Designing a minibinder against a Bet v I/Major latex protein domain

The target is a Bet v I/Major latex protein domain-containing protein from Caesalpinioideae.

Target sequence: MVSTLEEDLELKTSAVKFLEIFATRTYELATISPDIIQSLQITSGDWGTVGFTFLVHYTVDGVPQVAKEVVESINLIDLSITFRVIEGDLLDVYNSFRFLLKLTPNILSGSVLHWTLEYEKPSNDTPDPTSLMKEVIQVSKDVDAFVGSLI

Starting binder sequence: SAELRREMLAILERIYSAESDDELRRAYEEFVDALRRAYADSPQSVLDDQIRKARQMYEKQYRLRNQ

Here is the predicted structure of the unmutated complex.
């Protein structure tokens, strides 16, 4: 059974500038949001290319986690990125896991960030990843603040 | 390439922040030229699909600017 958890966040910064961090400068997340993302290391391919893989060490509710992810798609026209989990702690809980990022520019300034967590539960008793979504939103707030501090 | 992607992101920013119809059209045309370079080794149908999507994006921005 495929489940989703969605959250929107109003951003102060432009959709394109925000997307640039996740699309081409993904390694900066550990500097931008170090309380949540402790390290992010490329494992194959090139940073910001479709199909590159990376190993991320991160924290959810004070518990250290690890994931290996592949960038499944980057669509600059749609302002979207999909990351698929291929190894790690999330796959101990879920049969599959994806992070879907999409941005909608506002007419005058700023943008709206749409996160979708897409996952398969092995049983109906498997909890939804609400704590992980909180961390994803906080990383996004940290990125928005970082991008907003650049002139 | 990473450099081409950075170029395309910069052009996209110009599309969304354009202050005139002429600026918008020039940025759009530059974006299409970058798509041709990015998909130079791809089947024509793949490039055509990307250009179609880019034109839809341009038309949406044009309408928003002129409403």
């Amino acid at each position: 059974m495929v489940s989703t958890l969605e959250e929107d966040l109003e951003l102060k910064t432009s959709a394109v500038k925000f997307l640039e961090i996740f699309a081409t400068r993904t390694y900066e997340l550990a500097t931008i949001s170090p309380d949540i993302i402790q390290s992010l290391q490329i494992t194959s391919g090139d940073w910001g290319t479709v199909g590159f893989t990376f190993l991320v060490h991160y924290t959810v509710d004070g518990v250290p986690q690890v994931a290996k992810e592949v960038v499944e798609s980057i669509n600059l026209i749609d302002l979207s990125i999909t990351f698929r989990v291929i190894e790690g702690d999330l796959l101990d809980v879920y049969n599959s896991f994806r992070f879907l990022l999409k941005l909608t520019p506002n007419i005058l300034s700023g943008s709206v960030l749409h996160w979708t967590l897409e996952y398969e539960k092995p049983s109906n008793d498997t909890p939804d990843p609400t704590s992980l979504m909180k961390e994803v939103i906080q990383v996004s707030k940290d990125v928005d603040a970082f991008v907003g501090s650049l002139i | 390439s990473a450099e081409l992607r950075r170029e395309m992101l910069a052009i996209l920013e110009r599309i969304y922040s354009a202050e005139s119809d002429d600026e918008l059209r020039r940025a759009y045309e530059e974006f299409v030229d970058a798509l041709r370079r990015a998909y130079a080794d791809s089947p024509q149908s793949v490039l055509d699909d990307q250009i179609r999507k880019a034109r839809q994006m341009y038309e949406k921005q044009y309408r928003l600017r002129n409403q």

Every structure and every change in binding described here is a computational prediction, with no measurement to confirm it.

Is there any binding benefit from the replacement Ala54Gln in the binder's third helix? Result: None; it is predicted to be a large liability. Ala54 only grazes the target's Ile77, and with glutamine there the binder can no longer be placed reliably on the target. A longer, polar side chain may fit poorly beside this hydrophobic loop residue. The starting sequence remains the working design, the best so far.

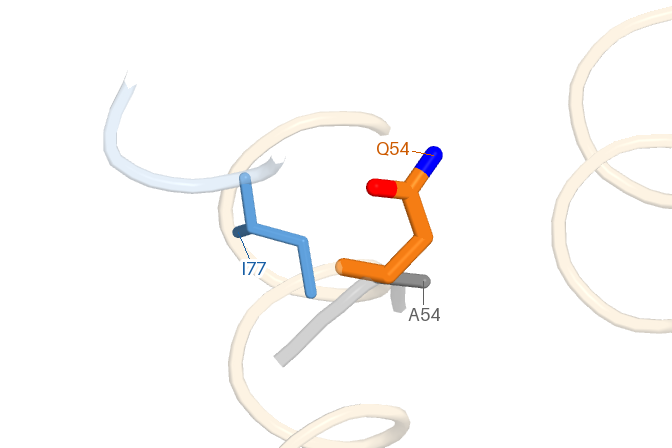
Ala54Gln near the target's Ile77, with the old side chain in gray, the new one in orange and target residues in blue. Throughout, dashed lines are the polar contacts of just the one model drawn; the text goes by what most predictions agree on, which may be fewer bonds.

Which better describes the Arg5Met mutant, altered in the first helix: a stronger binder than the working design, or a weaker one? Result: A much stronger one, by prediction. Arg5 lies against the target's Thr24, Gly48 and Leu76 and hydrogen-bonds to the Gly48 backbone. Methionine gives up that bond, keeps Thr24 and Leu76, and reaches Ile74, while the binder's Leu9 loses touch with the target's Val16. A flexible, uncharged chain probably suits this largely hydrophobic patch better than a charged one. This mutant becomes the working design.

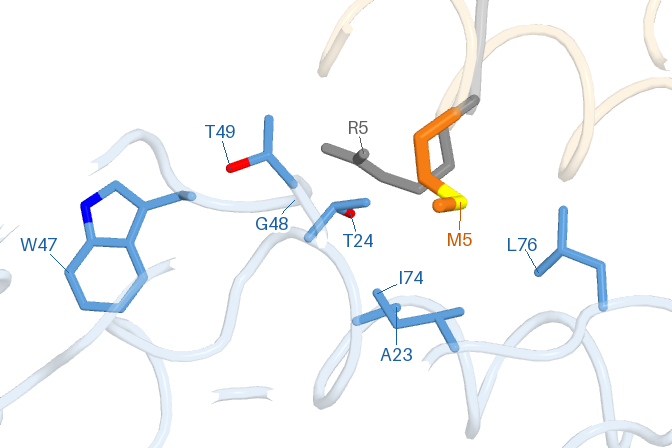
Arg5Met among the target's Thr24, Gly48, Ile74 and Leu76.

Is the Ser42Asp mutant worse at binding the target than the working design? Result: No, it is predicted to be about equivalent. Position 42 sits in a binder loop, where neither residue makes lasting contact with the target, so the added negative charge presumably has little to act on. Ser42 stays.

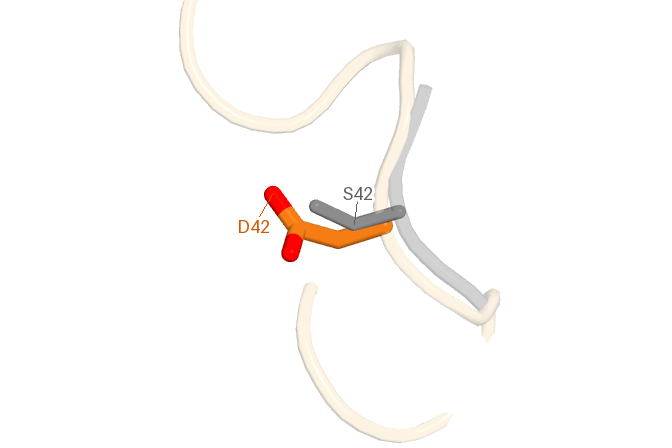
Ser42Asp, with no target residue near enough to be drawn.

Would Ser1Asp likely compromise the binder's hold on the target? Result: Unlikely; the modelled hold stays about the same. Ser1, at the binder's amino terminus, brushes the target's loop residues Gly48 and Thr49, and aspartate brushes only Thr49. Neither engages that loop firmly, and the replacement is not kept.

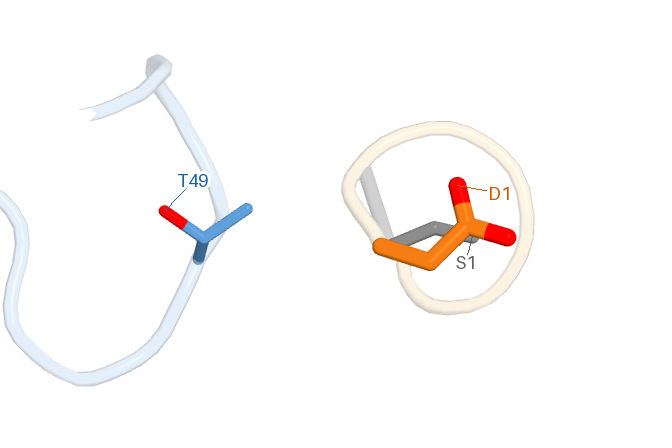
Ser1Asp beside the target's Thr49.

Suppose Leu12His is introduced into the first helix. What happens to binding? Result: It is predicted to weaken greatly. Leu12 rests against the target's Val16 and Leu76, bridging a helix and a loop, whereas the histidine mutant has no dependable modelled position on the target. A polar ring is probably a poor substitute for leucine between these greasy side chains. Leu12 stays.

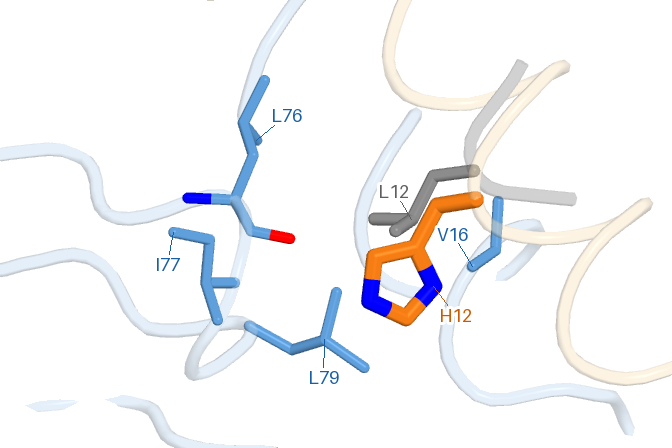
Leu12His with the target's Val16, Leu76, Ile77 and Leu79.

Does Glu13Leu, one position along, bring any binding benefit? Result: No real benefit and no harm are predicted. Glutamate and leucine both lie against Val16 and Lys17 on the target's helix. Removing a negative charge next to a lysine might seem costly, but the outcome suggests that this charge is dispensable. The working design keeps Glu13.

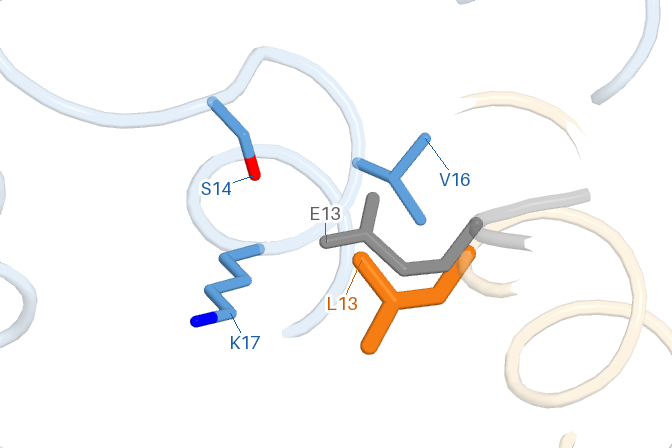
Glu13Leu with the target's Ser14, Val16 and Lys17.

Is the Tyr16Met mutant a stronger binder than the working design, or a weaker one? Result: A weaker one, as modelled. From the first helix, the binder's Tyr16 spans the target's Val16 and Pro105. Methionine loses the proline and only skims the valine. Aromatic rings often stack well against proline, and a slender chain apparently cannot cover the same surface. Tyr16 is retained.

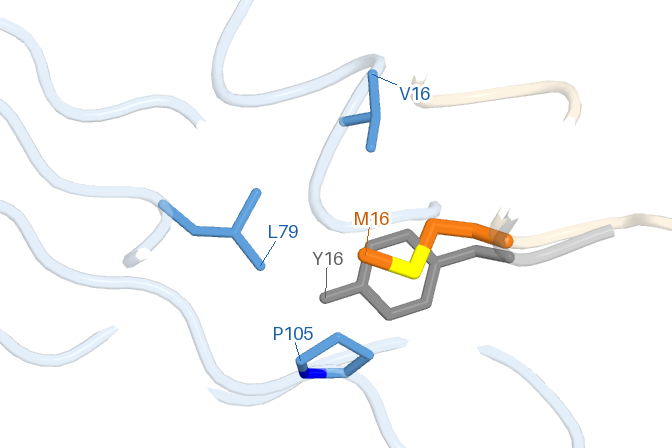
Tyr16Met with the target's Val16, Leu79 and Pro105.

Does the Met5Ser mutant bind the target less well than the working design? Result: Yes, it is predicted to be far worse. Serine hydrogen-bonds to the backbone of the target's Gly48, as arginine does in the starting binder, and the binder's Leu9 regains the target's Val16. However, methionine's contacts with Thr24, Ile74 and Leu76 all disappear. The hydrogen bond seems a poor trade for that nonpolar coverage, so Met5 stays.

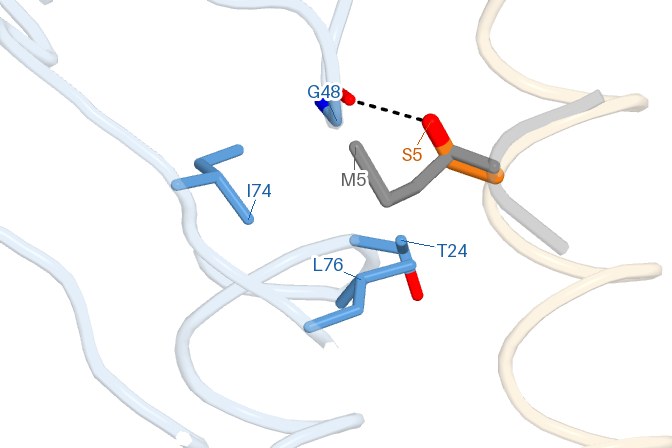
Met5Ser with the target's Thr24, Gly48, Ile74 and Leu76.

Would Met5Phe be likely to loosen the binder's hold? Result: Yes, the computed hold is weaker. Phenylalanine keeps the target's Thr24, Ile74 and Leu76 and adds Ala23, so lost contact is not the explanation. A rigid ring may settle into this site less comfortably than methionine, which can bend to follow the surface. The replacement is dropped.

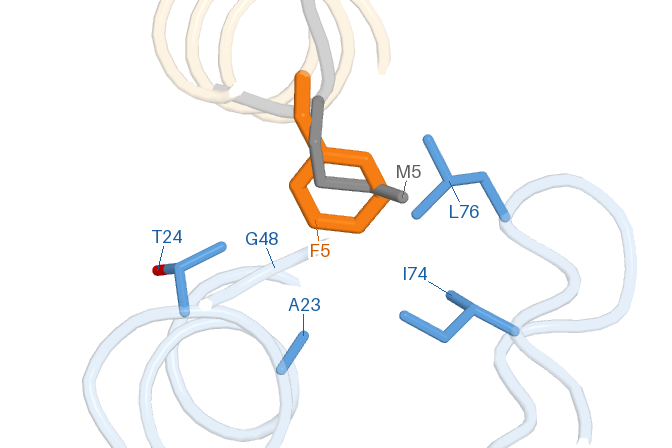
Met5Phe with the target's Ala23, Thr24, Ile74 and Leu76.

Suppose Tyr16Val and Ala54Val enter the binder together. What happens to its binding? Result: It is expected to weaken greatly. The new valine at binder position 16 loses the target's Pro105 and hardly reaches the target's Val16. Val54 presses more fully against the target's Ile77 than alanine does, but Phe31, in the binder's second helix, loses its own contact with Ile77. Losing the tyrosine ring and crowding Ile77 could both contribute, and this mutant cannot separate them. Neither replacement is kept.

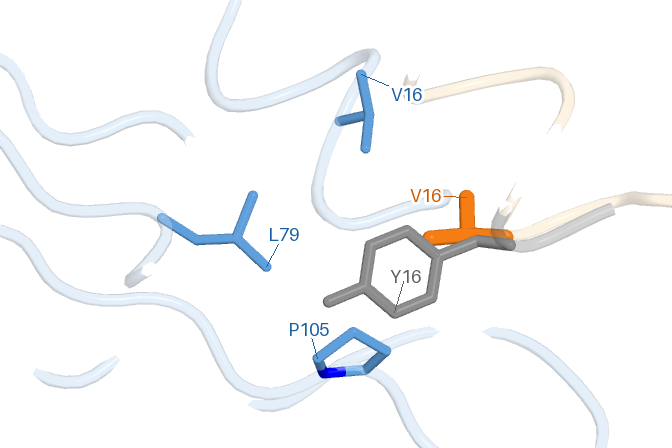
The Tyr16Val replacement with the target's Val16, Leu79 and Pro105.

Is there any binding benefit from Ser1Thr? Result: None; it is a predicted liability. Threonine keeps a faint touch on the target's Thr49 and loses the one on Gly48. Aspartate shows the same pattern without a penalty, so the contacts do not explain this result. Ser1 remains.

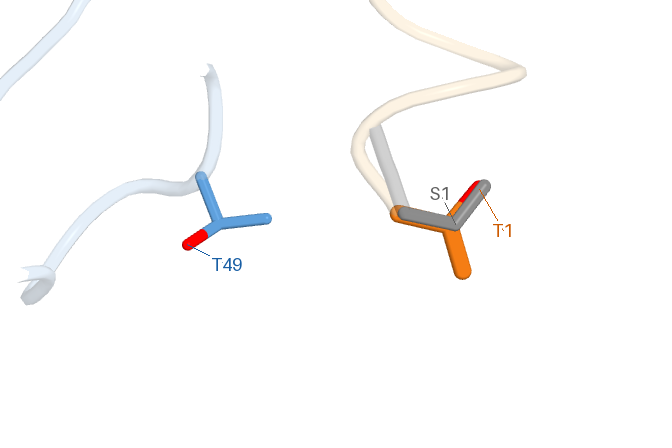
Ser1Thr beside the target's Thr49.

Which better describes the Glu13Tyr mutant: stronger than the working design, or weaker? Result: A stronger binder, according to the prediction. Tyrosine meets the same target residues as glutamate, Val16 and Lys17, so new partners do not account for the gain. Its broad ring may cover the valine and the hydrocarbon stem of the lysine more fully. That would also explain why leucine, hydrophobic but smaller, brings no gain. Tyr13 joins Met5 in the working design.

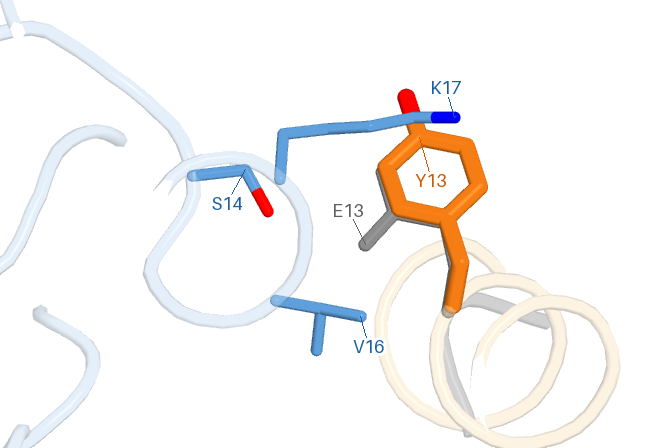
Glu13Tyr with the target's Ser14, Val16 and Lys17.

Is the mutant combining Leu12Asn and Phe31His worse at binding than the working design? Result: Yes, far worse by prediction. In the working design, Leu12 contacts the target's Val16 and Leu76, while Phe31 contacts Leu76 and Ile77. With both made polar, no trustworthy binding arrangement emerges. The pair probably forms a shared hydrophobic seat for Leu76, though the damage cannot be assigned to either replacement alone. Both are discarded.

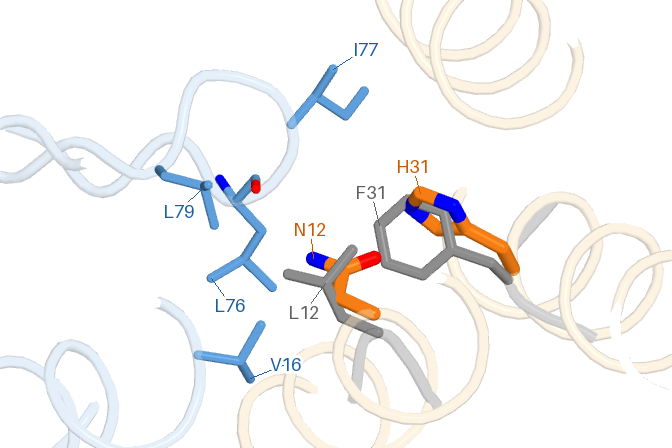
Leu12Asn and Phe31His laid onto the earlier design's pose, with the target's Val16, Leu76, Ile77 and Leu79.

Would Leu35Lys, in the second helix, compromise the binder's hold? Result: Unlikely; the predicted hold is much the same. Leu35 has only a glancing contact with the target's Ile77, and lysine has no persistent contact at all. Meanwhile the binder's Met57 comes to rest against Ile77. Position 35 seems peripheral enough to accept a charge, but without a gain the working design keeps leucine.

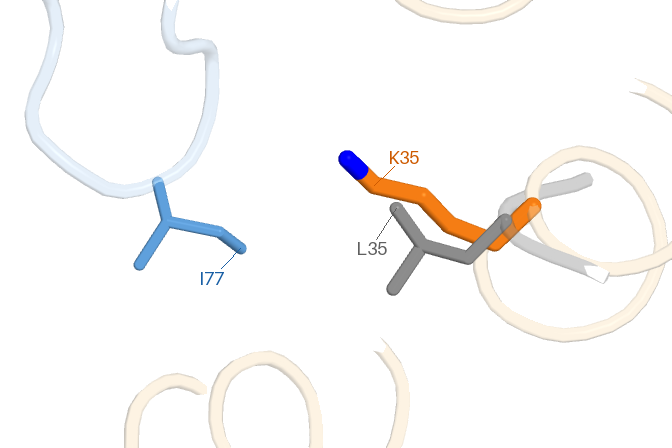
Leu35Lys near the target's Ile77.

Suppose Leu12Lys is introduced along with Phe31His. How does binding respond? Result: It is predicted to fall sharply. Once again the side chains that cover the target's Val16, Leu76 and Ile77 are replaced, and the binder's placement becomes uncertain. Burying a lysine charge among hydrophobic residues is generally costly, although the histidine may share the blame. Leu12 and Phe31 stay.

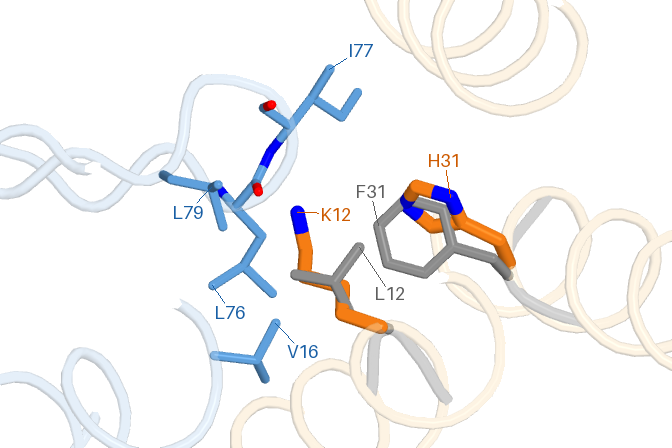
Leu12Lys and Phe31His laid onto the earlier design's pose, with the target's Val16, Leu76, Ile77 and Leu79.

Does Leu9Trp, in the first helix, offer any binding benefit? Result: None; the prediction makes it a large liability. Leu9 touches the target's Glu20 and Leu76. Tryptophan keeps both and adds Val16, Leu19, Ala23 and Thr24, but the binder's Met5 loses Thr24 and Gly48, and its Arg6 loses Thr24. The bulky ring may wedge against the target's helix and disturb the surrounding fit, so touching more residues need not help. Leu9 is retained.

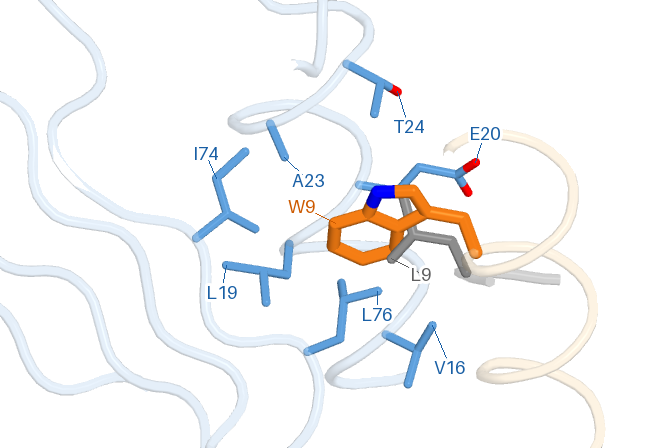
Leu9Trp with the target's Val16, Leu19, Glu20, Ala23, Thr24 and Leu76.

With Tyr13 now in place, does Met5Phe give a stronger binder than the working design, or a weaker one? Result: A much weaker one, as computed. Here methionine contacts the target's Thr24, Gly48, Ile74 and Leu76, and phenylalanine keeps them all while again adding Ala23. The repeated setback supports the idea that shape and flexibility matter at this site, although the contacts do not show why it is larger this time. Met5 stays.

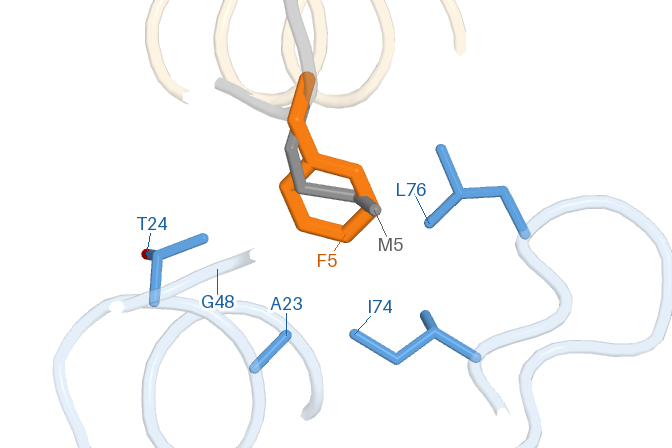
Met5Phe with the target's Ala23, Thr24, Gly48, Ile74 and Leu76.

Is the mutant carrying Leu9Ile and Gln61Trp worse at binding than the working design? Result: No, it is predicted to be better. Isoleucine preserves leucine's contacts with the target's Glu20 and Leu76. In the third helix, Gln61 has no steady partner, whereas tryptophan lies against the target's Pro105 and Ile107. The binder's Tyr16 also gains the target's Leu79 and its Met57 gains Ile77, while Met5 loses Thr24 and Gly48. The new hydrophobic coverage is a plausible source of improvement, but neither replacement is tested alone. Both are carried forward.

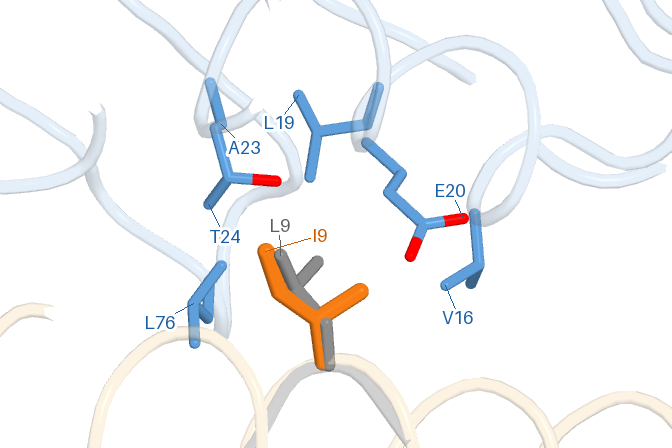
The Leu9Ile replacement with the target's Val16, Glu20, Thr24 and Leu76.

This mutant is the best design overall. It carries Arg5Met, Leu9Ile, Glu13Tyr and Gln61Trp, has a confidently modelled interface, and is predicted to bind far better than the starting binder.

Final binder sequence: SAELMREMIAILYRIYSAESDDELRRAYEEFVDALRRAYADSPQSVLDDQIRKARQMYEKWYRLRNQ

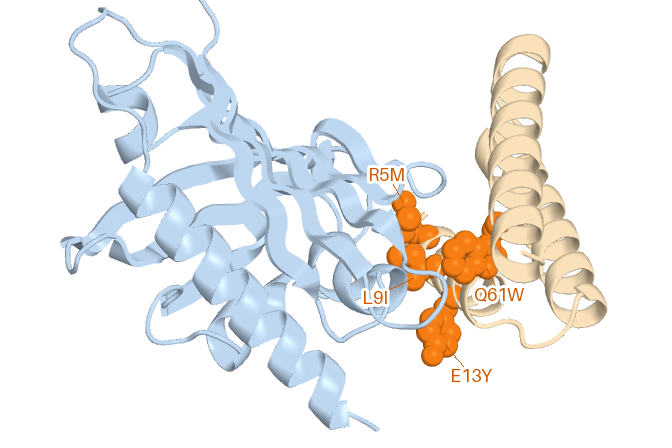
The whole final complex, with the target in pale blue, the binder in pale orange and the side chains that differ from the start as orange spheres.

For this target, the predictions favor well-fitted hydrophobic side chains, with the binder's first helix carrying much of the interface. They favor flexible methionine at position 5 against the target's Ile74 and Leu76, a medium-sized aliphatic residue at 9 against Glu20 and Leu76, and leucine at 12 against Val16, Leu76 and Leu79. Tyrosine is preferred at 13, over the target's Ser14, Val16 and Lys17, and at 16, over its Val16, Leu79 and Pro105. In the other helices, the binder's Phe31, Lys53 and Met57 surround the target's Ile77, and its Trp61, favored together with Ile9, covers Pro105 and Ile107.

The predictions argue against polar or charged residues at binder position 12, alone or paired with histidine at 31, and against arginine, serine or phenylalanine at 5. They also disfavor tryptophan at 9, giving up the ring at 16, glutamine at 54 and, for unclear reasons, threonine at 1. The charges tried at peripheral positions 1, 35 and 42 are tolerated but bring no predicted gain.